# Mutating a nanobody against a PemK/MazF family toxin

A methionine, set between a proline and a glycine on a β-strand, marked the binding site on this type II toxin-antitoxin system PemK/MazF family toxin from a Verrucomicrobiota bacterium. Hydrophobic side chains and a charged loop lay nearby.

Target sequence: MRLELFSSVREGDQPNLVCLQNSKLTALPTVLVCPLKESMAMTPLRVRFSLGGKDWVVACDLLRPIHRQGLRPMGYLDEKTSVEIVQTFLRILPGPFAEAGLRPGFRYERRGR

Starting nanobody: QVQLQESGGGLVQAGGSLRLSCKASGITLSKNTTTWYRQAPGKERELVALIKPDGDTDTVDSVKGRFTISRDNVQNTVYLEMNNLKPEDTAVYYCNAFDVDSMREYWGQGTQVTVSS

In silico complex, binder last:
Amino acid sequence: MRLELFSSVREGDQPNLVCLQNSKLTALPTVLVCPLKESMAMTPLRVRFSLGGKDWVVACDLLRPIHRQGLRPMGYLDEKTSVEIVQTFLRILPGPFAEAGLRPGFRYERRGR
Amino acid sequence: QVQLQESGGGLVQAGGSLRLSCKASGITLSKNTTTWYRQAPGKERELVALIKPDGDTDTVDSVKGRFTISRDNVQNTVYLEMNNLKPEDTAVYYCNAFDVDSMREYWGQGTQVTVSS
Repeated sequence: MRLELFSSVREGDQPNLVCLQNSKLTALPTVLVCPLKESMAMTPLRVRFSLGGKDWVVACDLLRPIHRQGLRPMGYLDEKTSVEIVQTFLRILPGPFAEAGLRPGFRYERRGR
Repeated sequence: QVQLQESGGGLVQAGGSLRLSCKASGITLSKNTTTWYRQAPGKERELVALIKPDGDTDTVDSVKGRFTISRDNVQNTVYLEMNNLKPEDTAVYYCNAFDVDSMREYWGQGTQVTVSS
């Protein structure tokens, strides 16, 4: 799976938000997003990755809902980076989801009830 | 080195049809989202249709049922088939692609579509 990238800036040519919302939830008027920046302070809830000759950081701890109206869709992160971001985000959730996010390389494939 | 080349624009009577093409080099369109935008004089650029890497498409309501976006992976080309054209469809149409490998957005030069009443 690949996480969608948005821009909240009308004239920018780079994304500044990563969408963590399940792509099948298309009817909802809001989406859950995290900031994507070339630089920010690192914490265990933030993911740094290199792409396009630059370093990028996603702050999973700064998750927020934003109305779809006003977001410009830009594209999708690669699968490896997307999985790492989701795994890091899972550490925010209580119970077994937090433990799943702490395991290196773990992918959560259990169908929920 | 990424280039997007639009073609297929022109002058057409209302009710007519056009097919726009966006041929890409330096970027693989089947790996990336490709979007058609349009901009009429004095108006802001608006999204018209997009096609995702998995082939899923989305179109704005004002052109739904009239415009169809598609991709030819062998030719590395995205198309916009425009049917039942109306004067309000008059605009410059731009091809846009986001390249995940460079984390950059690229634009074509645009092609003019003019629909006369």

All structures and effects were computed by comparing predicted complexes, and none was measured. Residues are numbered sequentially along each chain, not by an antibody convention. Every mutation was made in the nanobody, on the best design so far, called the template.

## Phe98Gln/Arg104Asn

In CDR3, Phe98 rested against target Leu5, Pro15, Met74 and Gly75, while Arg104 sat near the like charge of target Lys54. Replacing both gave a large predicted loss. The variant could not be placed reliably on the target. Losing the aromatic ring probably outweighed any relief of repulsion.

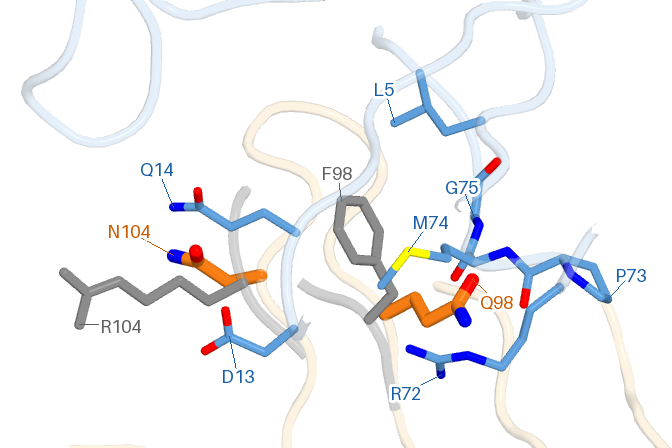
Phe98Gln/Arg104Asn overlaid on the template's pose, with old side chains in gray, new ones in orange and target residues, including Leu5 and Met74, in blue. These views use one predicted model apiece and draw its polar contacts as dashes; the discussion ignores those that don't recur across predictions.

## Lys52Ser/Met103Asn

Lys52 in CDR2 lay against target Tyr76 and hydrogen-bonded to it, and Met103 in CDR3 nestled among target Leu5, Leu51, Trp56 and Leu77. Computed binding went down sharply, and no dependable pose emerged. Short polar side chains presumably fitted these surfaces poorly, though either mutation could have been responsible.

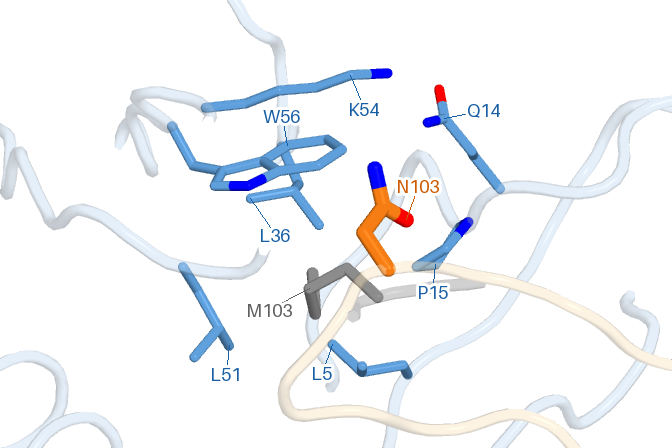
Met103Asn overlaid on the template's pose, near target Leu5, Leu51 and Trp56.

## Asp58Glu/Val100Ala

Asp58 in CDR2 had no consistent partner, whereas Val100 in CDR3 touched target Leu77. The pair was predicted to be beneficial and became the template. Glu58 also lacked a steady contact, Ala100 grazed target Arg2, Leu51 and Tyr76, and framework Tyr37 gained a hydrogen bond to target Arg72. That bond may explain the gain, but neither mutation was tested alone.

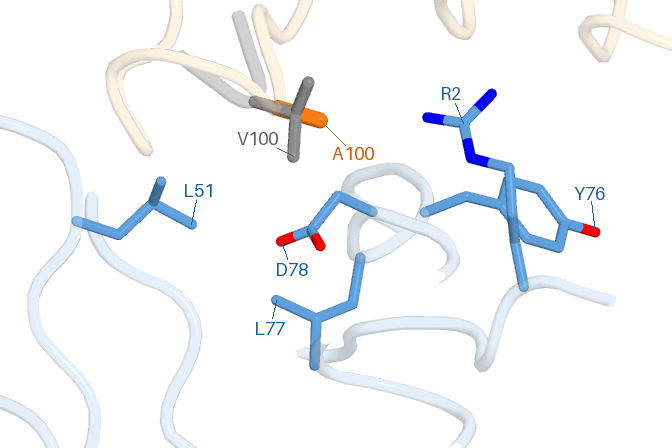
Val100Ala with target Arg2, Leu51, Tyr76 and Leu77.

## Asp101Glu/Glu105Tyr

In CDR3, Asp101 brushed target Leu51 and Gly52. Glu105 formed a salt bridge with target Arg72 and lay against target Met74 and the like-charged Asp13. This variant was predicted to weaken binding greatly. Its placement was uncertain, perhaps because a bulky tyrosine did not fit between the target's charged residues, although lengthening residue 101 may also have mattered.

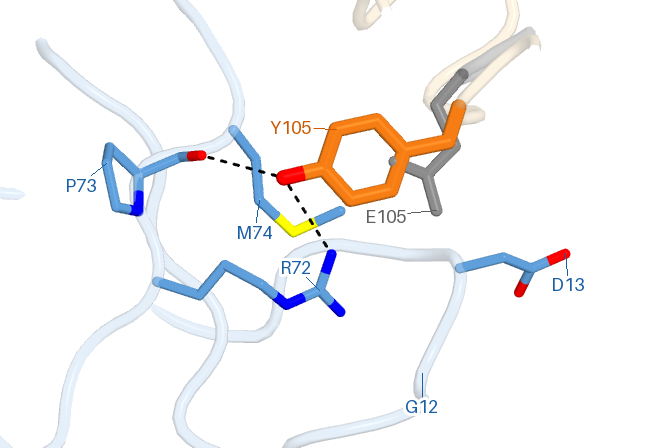
Glu105Tyr with target Asp13, Arg72 and Met74.

## Ser102Lys

Ser102 in CDR3 made only glancing contact with target Gly52. Lysine brought a predicted loss. It touched the glycine just as lightly, and binder Met103 gained contact with target Pro15, so the contacts did not explain the result.

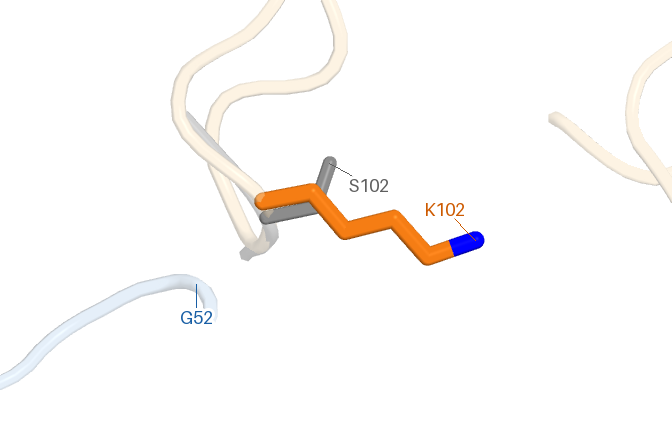
Ser102Lys beside target Gly52.

## Phe98Tyr/Ala100Phe

Phe98 covered the patch around target Met74, and Ala100 skimmed target Arg2, Leu51 and Tyr76. Enlarging both was predicted to be strongly deleterious. No reliable complex was obtained, possibly because an added hydroxyl and a second ring crowded CDR3 against the target.

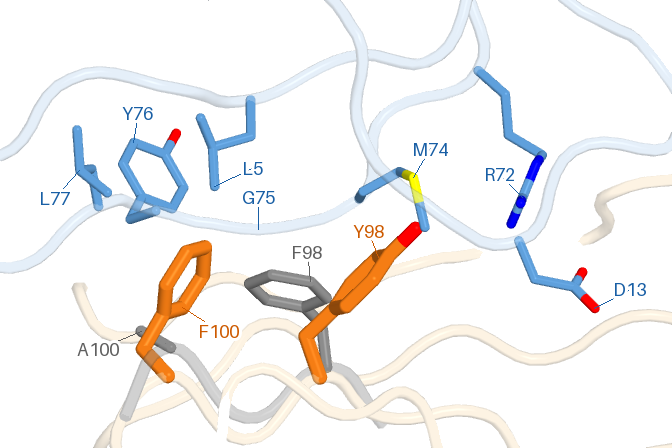
Phe98Tyr/Ala100Phe overlaid on the template's pose, near target Leu5, Met74 and Tyr76.

## Pro53Ala/Phe98Leu

Pro53 in CDR2 leaned on target Tyr76, just along the chain from the Met74 and Gly75 beneath binder Phe98. A large predicted loss followed, with no trustworthy pose. Leucine is hydrophobic but lacks a flat aromatic face, and alanine relaxes proline's backbone constraint, so either could have loosened the fit.

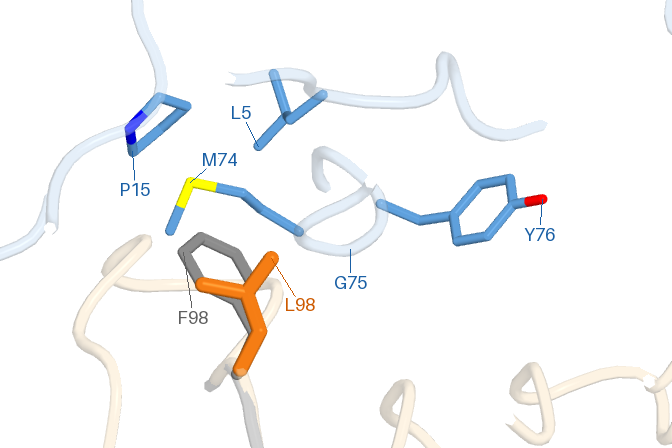
Phe98Leu overlaid on the template's pose, near target Leu5, Pro15 and Met74.

## Phe98Tyr/Ser102Gly

Phe98 contacted nonpolar target residues, including Pro15 and Met74, while Ser102 scarcely reached target Gly52. Computed binding fell steeply, leaving the pose unresolved. Burying a hydroxyl without a partner may have been costly, and glycine may have made CDR3 too flexible.

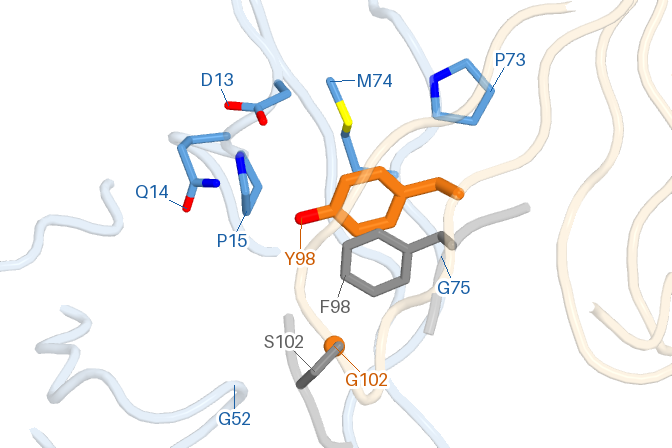
Phe98Tyr/Ser102Gly with target Pro15, Gly52 and Met74.

## Phe98Glu/Ser102Tyr

Here a carboxylate replaced the ring on target Leu5 and Met74, and tyrosine replaced the serine beside target Gly52. The combination was predicted to weaken binding severely. No credible pose remained to inspect, but stripping water from a charge on a hydrophobic patch is generally unfavorable.

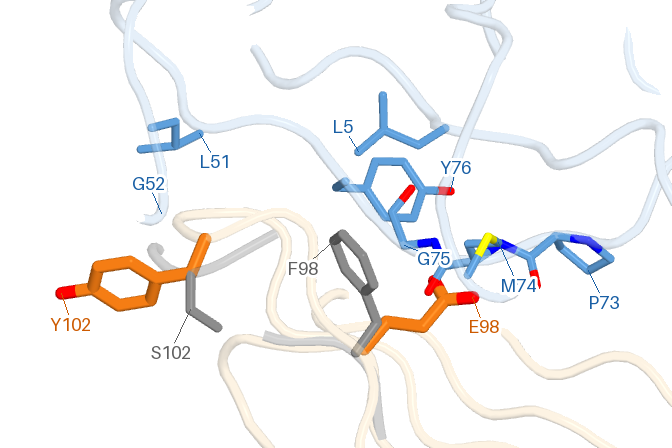
Phe98Glu/Ser102Tyr overlaid on the template's pose, near target Leu5, Gly52 and Met74.

## Thr33Asn/Lys52Ile

Thr33 in CDR1 lightly touched target Met74, Gly75 and Tyr76, and Lys52 hydrogen-bonded to that tyrosine. The predicted loss was large, and the variant's position was uncertain. Isoleucine's side chain cannot donate a hydrogen bond, which offered one explanation, although asparagine may also have suited the strand poorly.

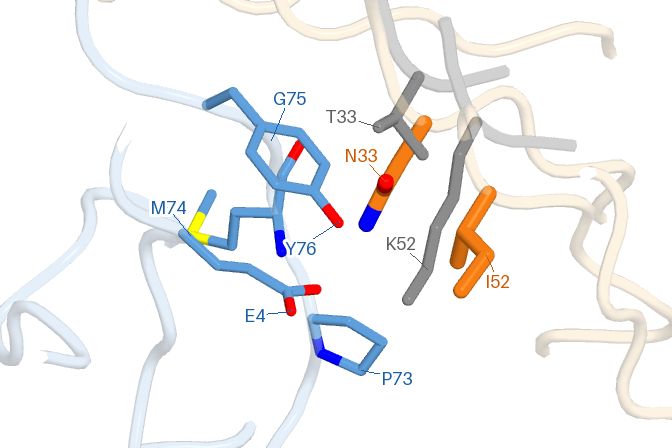
Thr33Asn/Lys52Ile with target Glu4, Met74 and Tyr76.

## Thr33Tyr/Phe98Ile

Thr33 and Phe98 both met target Met74 and Gly75, the threonine only marginally. Mutating them together was predicted to be highly deleterious and yielded no reliable pose. Tyrosine may have been too large, or the β-branched isoleucine a poor substitute for a flat ring.

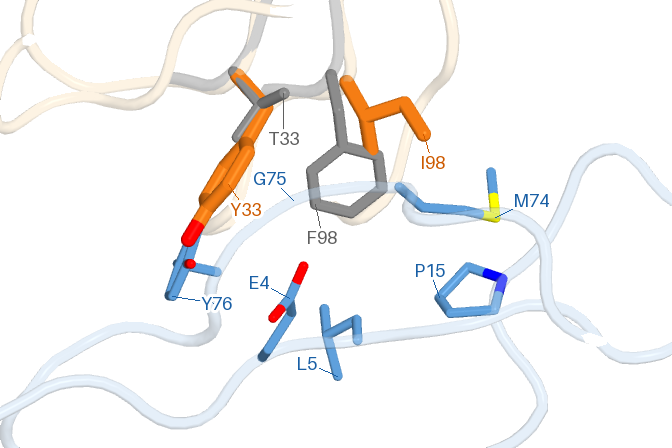
Thr33Tyr/Phe98Ile overlaid on the template's pose, near target Pro15, Met74 and Gly75.

## Ser102Met

Ser102, at the fringe of the interface by target Gly52, became methionine. The mutation was predicted to be neutral, and the template was kept. Met102 settled against the glycine, while target Asp13 gained a salt bridge with binder Arg104 and a backbone hydrogen bond with binder Glu105. These extra contacts brought no evident benefit. Tolerance of methionine suggested that lysine's earlier cost came from charge more than length.

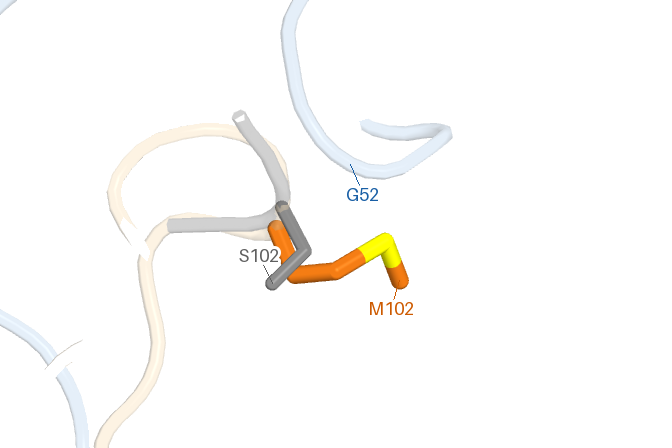
Ser102Met beside target Gly52.

## Phe98Val/Ser102Thr

Phe98 spanned target Leu5, Pro15, Met74 and Gly75, and Ser102 just reached target Gly52. With β-branched residues at both positions, computed binding dropped far below the template's. The pose was undetermined, but valine was probably too small to cover the patch.

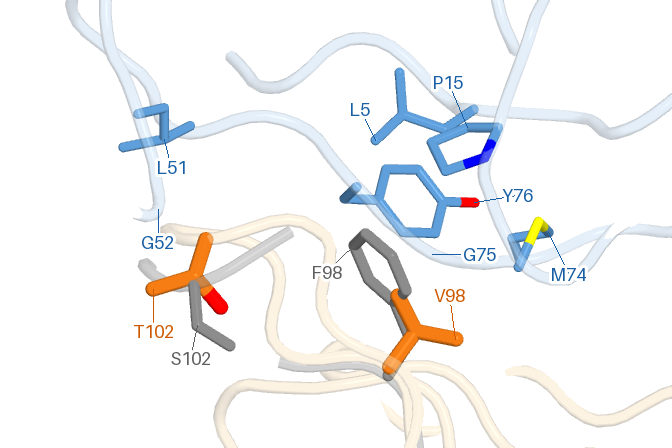
Phe98Val/Ser102Thr overlaid on the template's pose, near target Pro15, Gly52 and Met74.

## Glu105Asn

Glu105 paired with target Arg72 and touched target Met74, but held its negative charge close to target Asp13. Asparagine was predicted to strengthen binding, and this variant became the template. Asn105 hydrogen-bonded to both Arg72 and the Asp13 backbone, so the neutral amide probably removed repulsion while keeping a link to the arginine.

The pose also shifted. Framework Tyr37 reached the backbone of target Arg10 and lay against target Glu11, and framework Arg45 formed a salt bridge with target Asp13. In exchange, binder Lys31 lost a backbone hydrogen bond to target Arg2, and binder Leu47 and Lys52 lost their packing against target Pro73 and Tyr76, respectively.

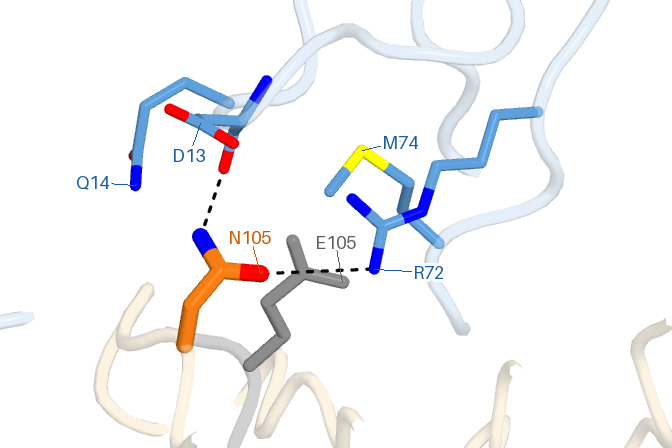
Glu105Asn with target Asp13, Gln14, Arg72 and Met74.

## Asn105His

Asn105 linked target Arg72 to the backbone of target Asp13. With histidine, computed binding went down. His105 kept the Asp13 contacts but not the bond to Arg72, a plausible cause of the loss. Binder Tyr37 and Met103 also lost bonds to the target's charged loop, and new contacts with target Leu5, Gly75 and Tyr76 apparently did not compensate.

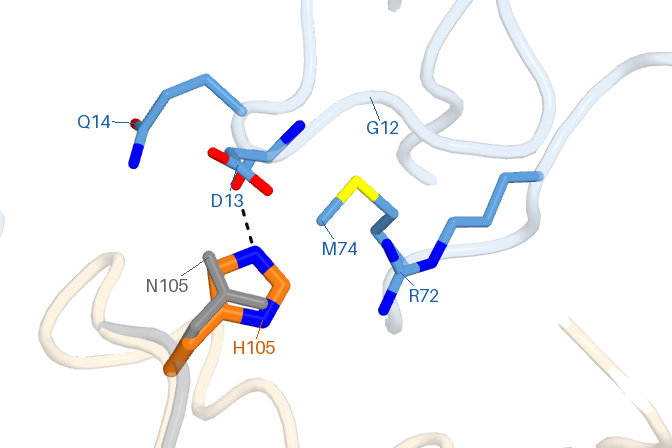
Asn105His with target Asp13, Gln14 and Arg72.

## Ser102Thr/Asn105Glu

Ser102 grazed target Gly52, and Asn105 hydrogen-bonded to target Asp13 and Arg72. The result was a predicted loss. Thr102 remained peripheral, while Glu105 recovered its salt bridge with Arg72. The pose shifted, pairing framework Glu44 with target Arg10 but separating framework Tyr37 and Arg45 from that loop. This largely reversed the earlier change and supported a preference for a neutral amide, although threonine's share was not isolated.

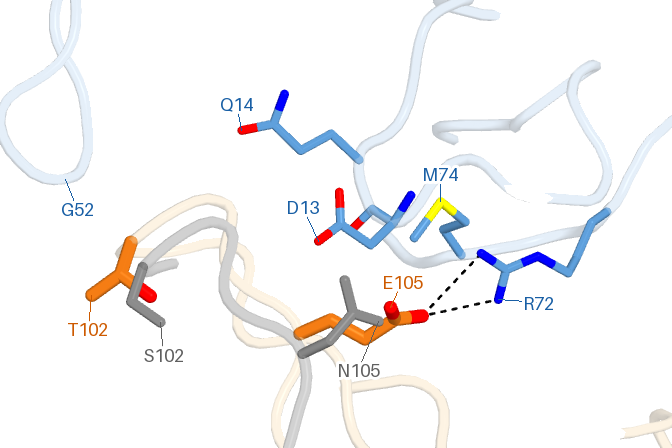
Ser102Thr/Asn105Glu with target Asp13, Gly52 and Arg72.

## Thr33Val/Ala100Val

In the current template, Thr33 only brushed target Pro73 and Gly75, and Ala100 rested on that glycine. The two valines produced a predicted gain and were carried forward. Val33 packed against target Met74, and Val100 reached target Leu5 as well as Gly75. Binder Pro53 met target Tyr76 and binder Asp101 formed a backbone hydrogen bond with target Gly52, while framework Arg45 lost its salt bridge. Compact hydrophobic side chains probably filled out the nonpolar interface, though the credit belonged to the pair.

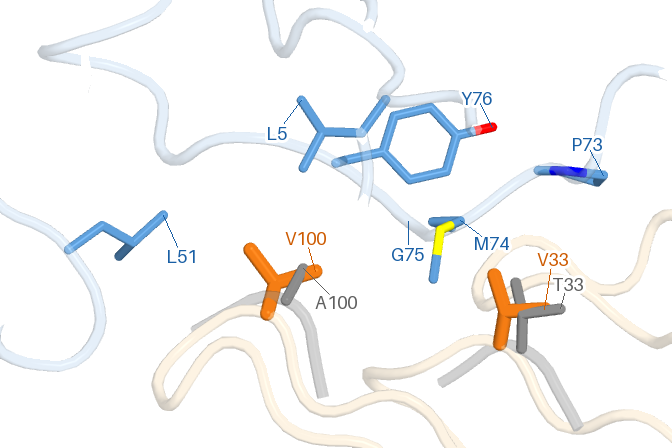
Thr33Val/Ala100Val with target Leu5, Met74 and Gly75.

## Asp101Asn

Asp101 was joined to target Gly52 by a hydrogen bond between their backbones. Computed binding was essentially unchanged by asparagine, so the template stood. Asn101 made the same bond, as might be expected of a contact that did not use the side chain.

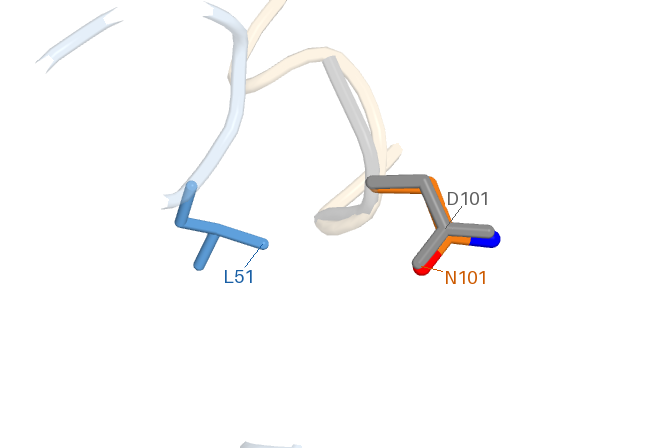
Asp101Asn beside target Leu51.

## The final design and what the target favors

The best design carried Thr33Val/Asp58Glu/Glu105Asn, position 100 having returned to valine. It showed a large predicted gain over the starting nanobody, and its interface was modelled with confidence.

Final sequence: QVQLQESGGGLVQAGGSLRLSCKASGITLSKNVTTWYRQAPGKERELVALIKPDGDTETVDSVKGRFTISRDNVQNTVYLEMNNLKPEDTAVYYCNAFDVDSMRNYWGQGTQVTVSS

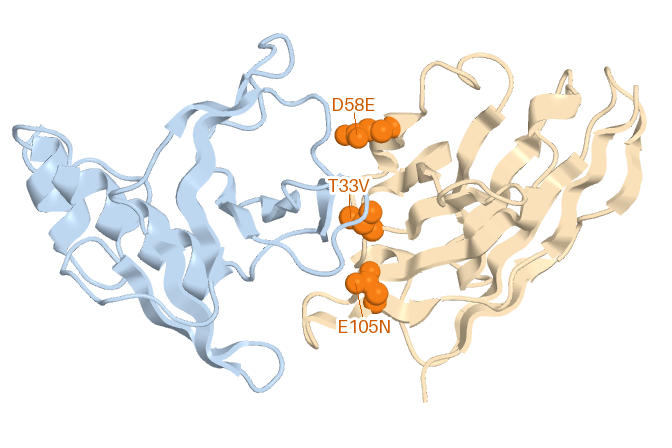
The final complex, with the target in pale blue, the nanobody in pale orange and side chains that differ from the start as orange spheres.

The predictions favor a hydrophobic center, with binder Phe98 on target Pro15 and Met74, and binder Met103 against target Pro15, Leu51 and Trp56. Every variant lacking Phe98 suffered a large predicted loss, although each carried a second mutation, as did the only one lacking Met103. Valines at binder positions 33 and 100 suited the margins of this patch, whereas aromatic residues there appeared only in strongly disfavored pairs.

Around that center, the predictions favor keeping binder Lys52 and Pro53. In the final model, the lysine formed a salt bridge with target Glu4 and joined binder Leu50 and Glu58 against target Pro73, while the proline met target Tyr76. Binder position 105 was best served by a small neutral amide, which bonded to the backbone of target Asp13 and, with binder Tyr37 and Asn96, to target Arg72. Binder position 101 accepted aspartate or asparagine, and position 102 serine or methionine. The predictions argue against replacing Phe98, placing lysine at 102, or putting a negative charge or a bulky ring at 105.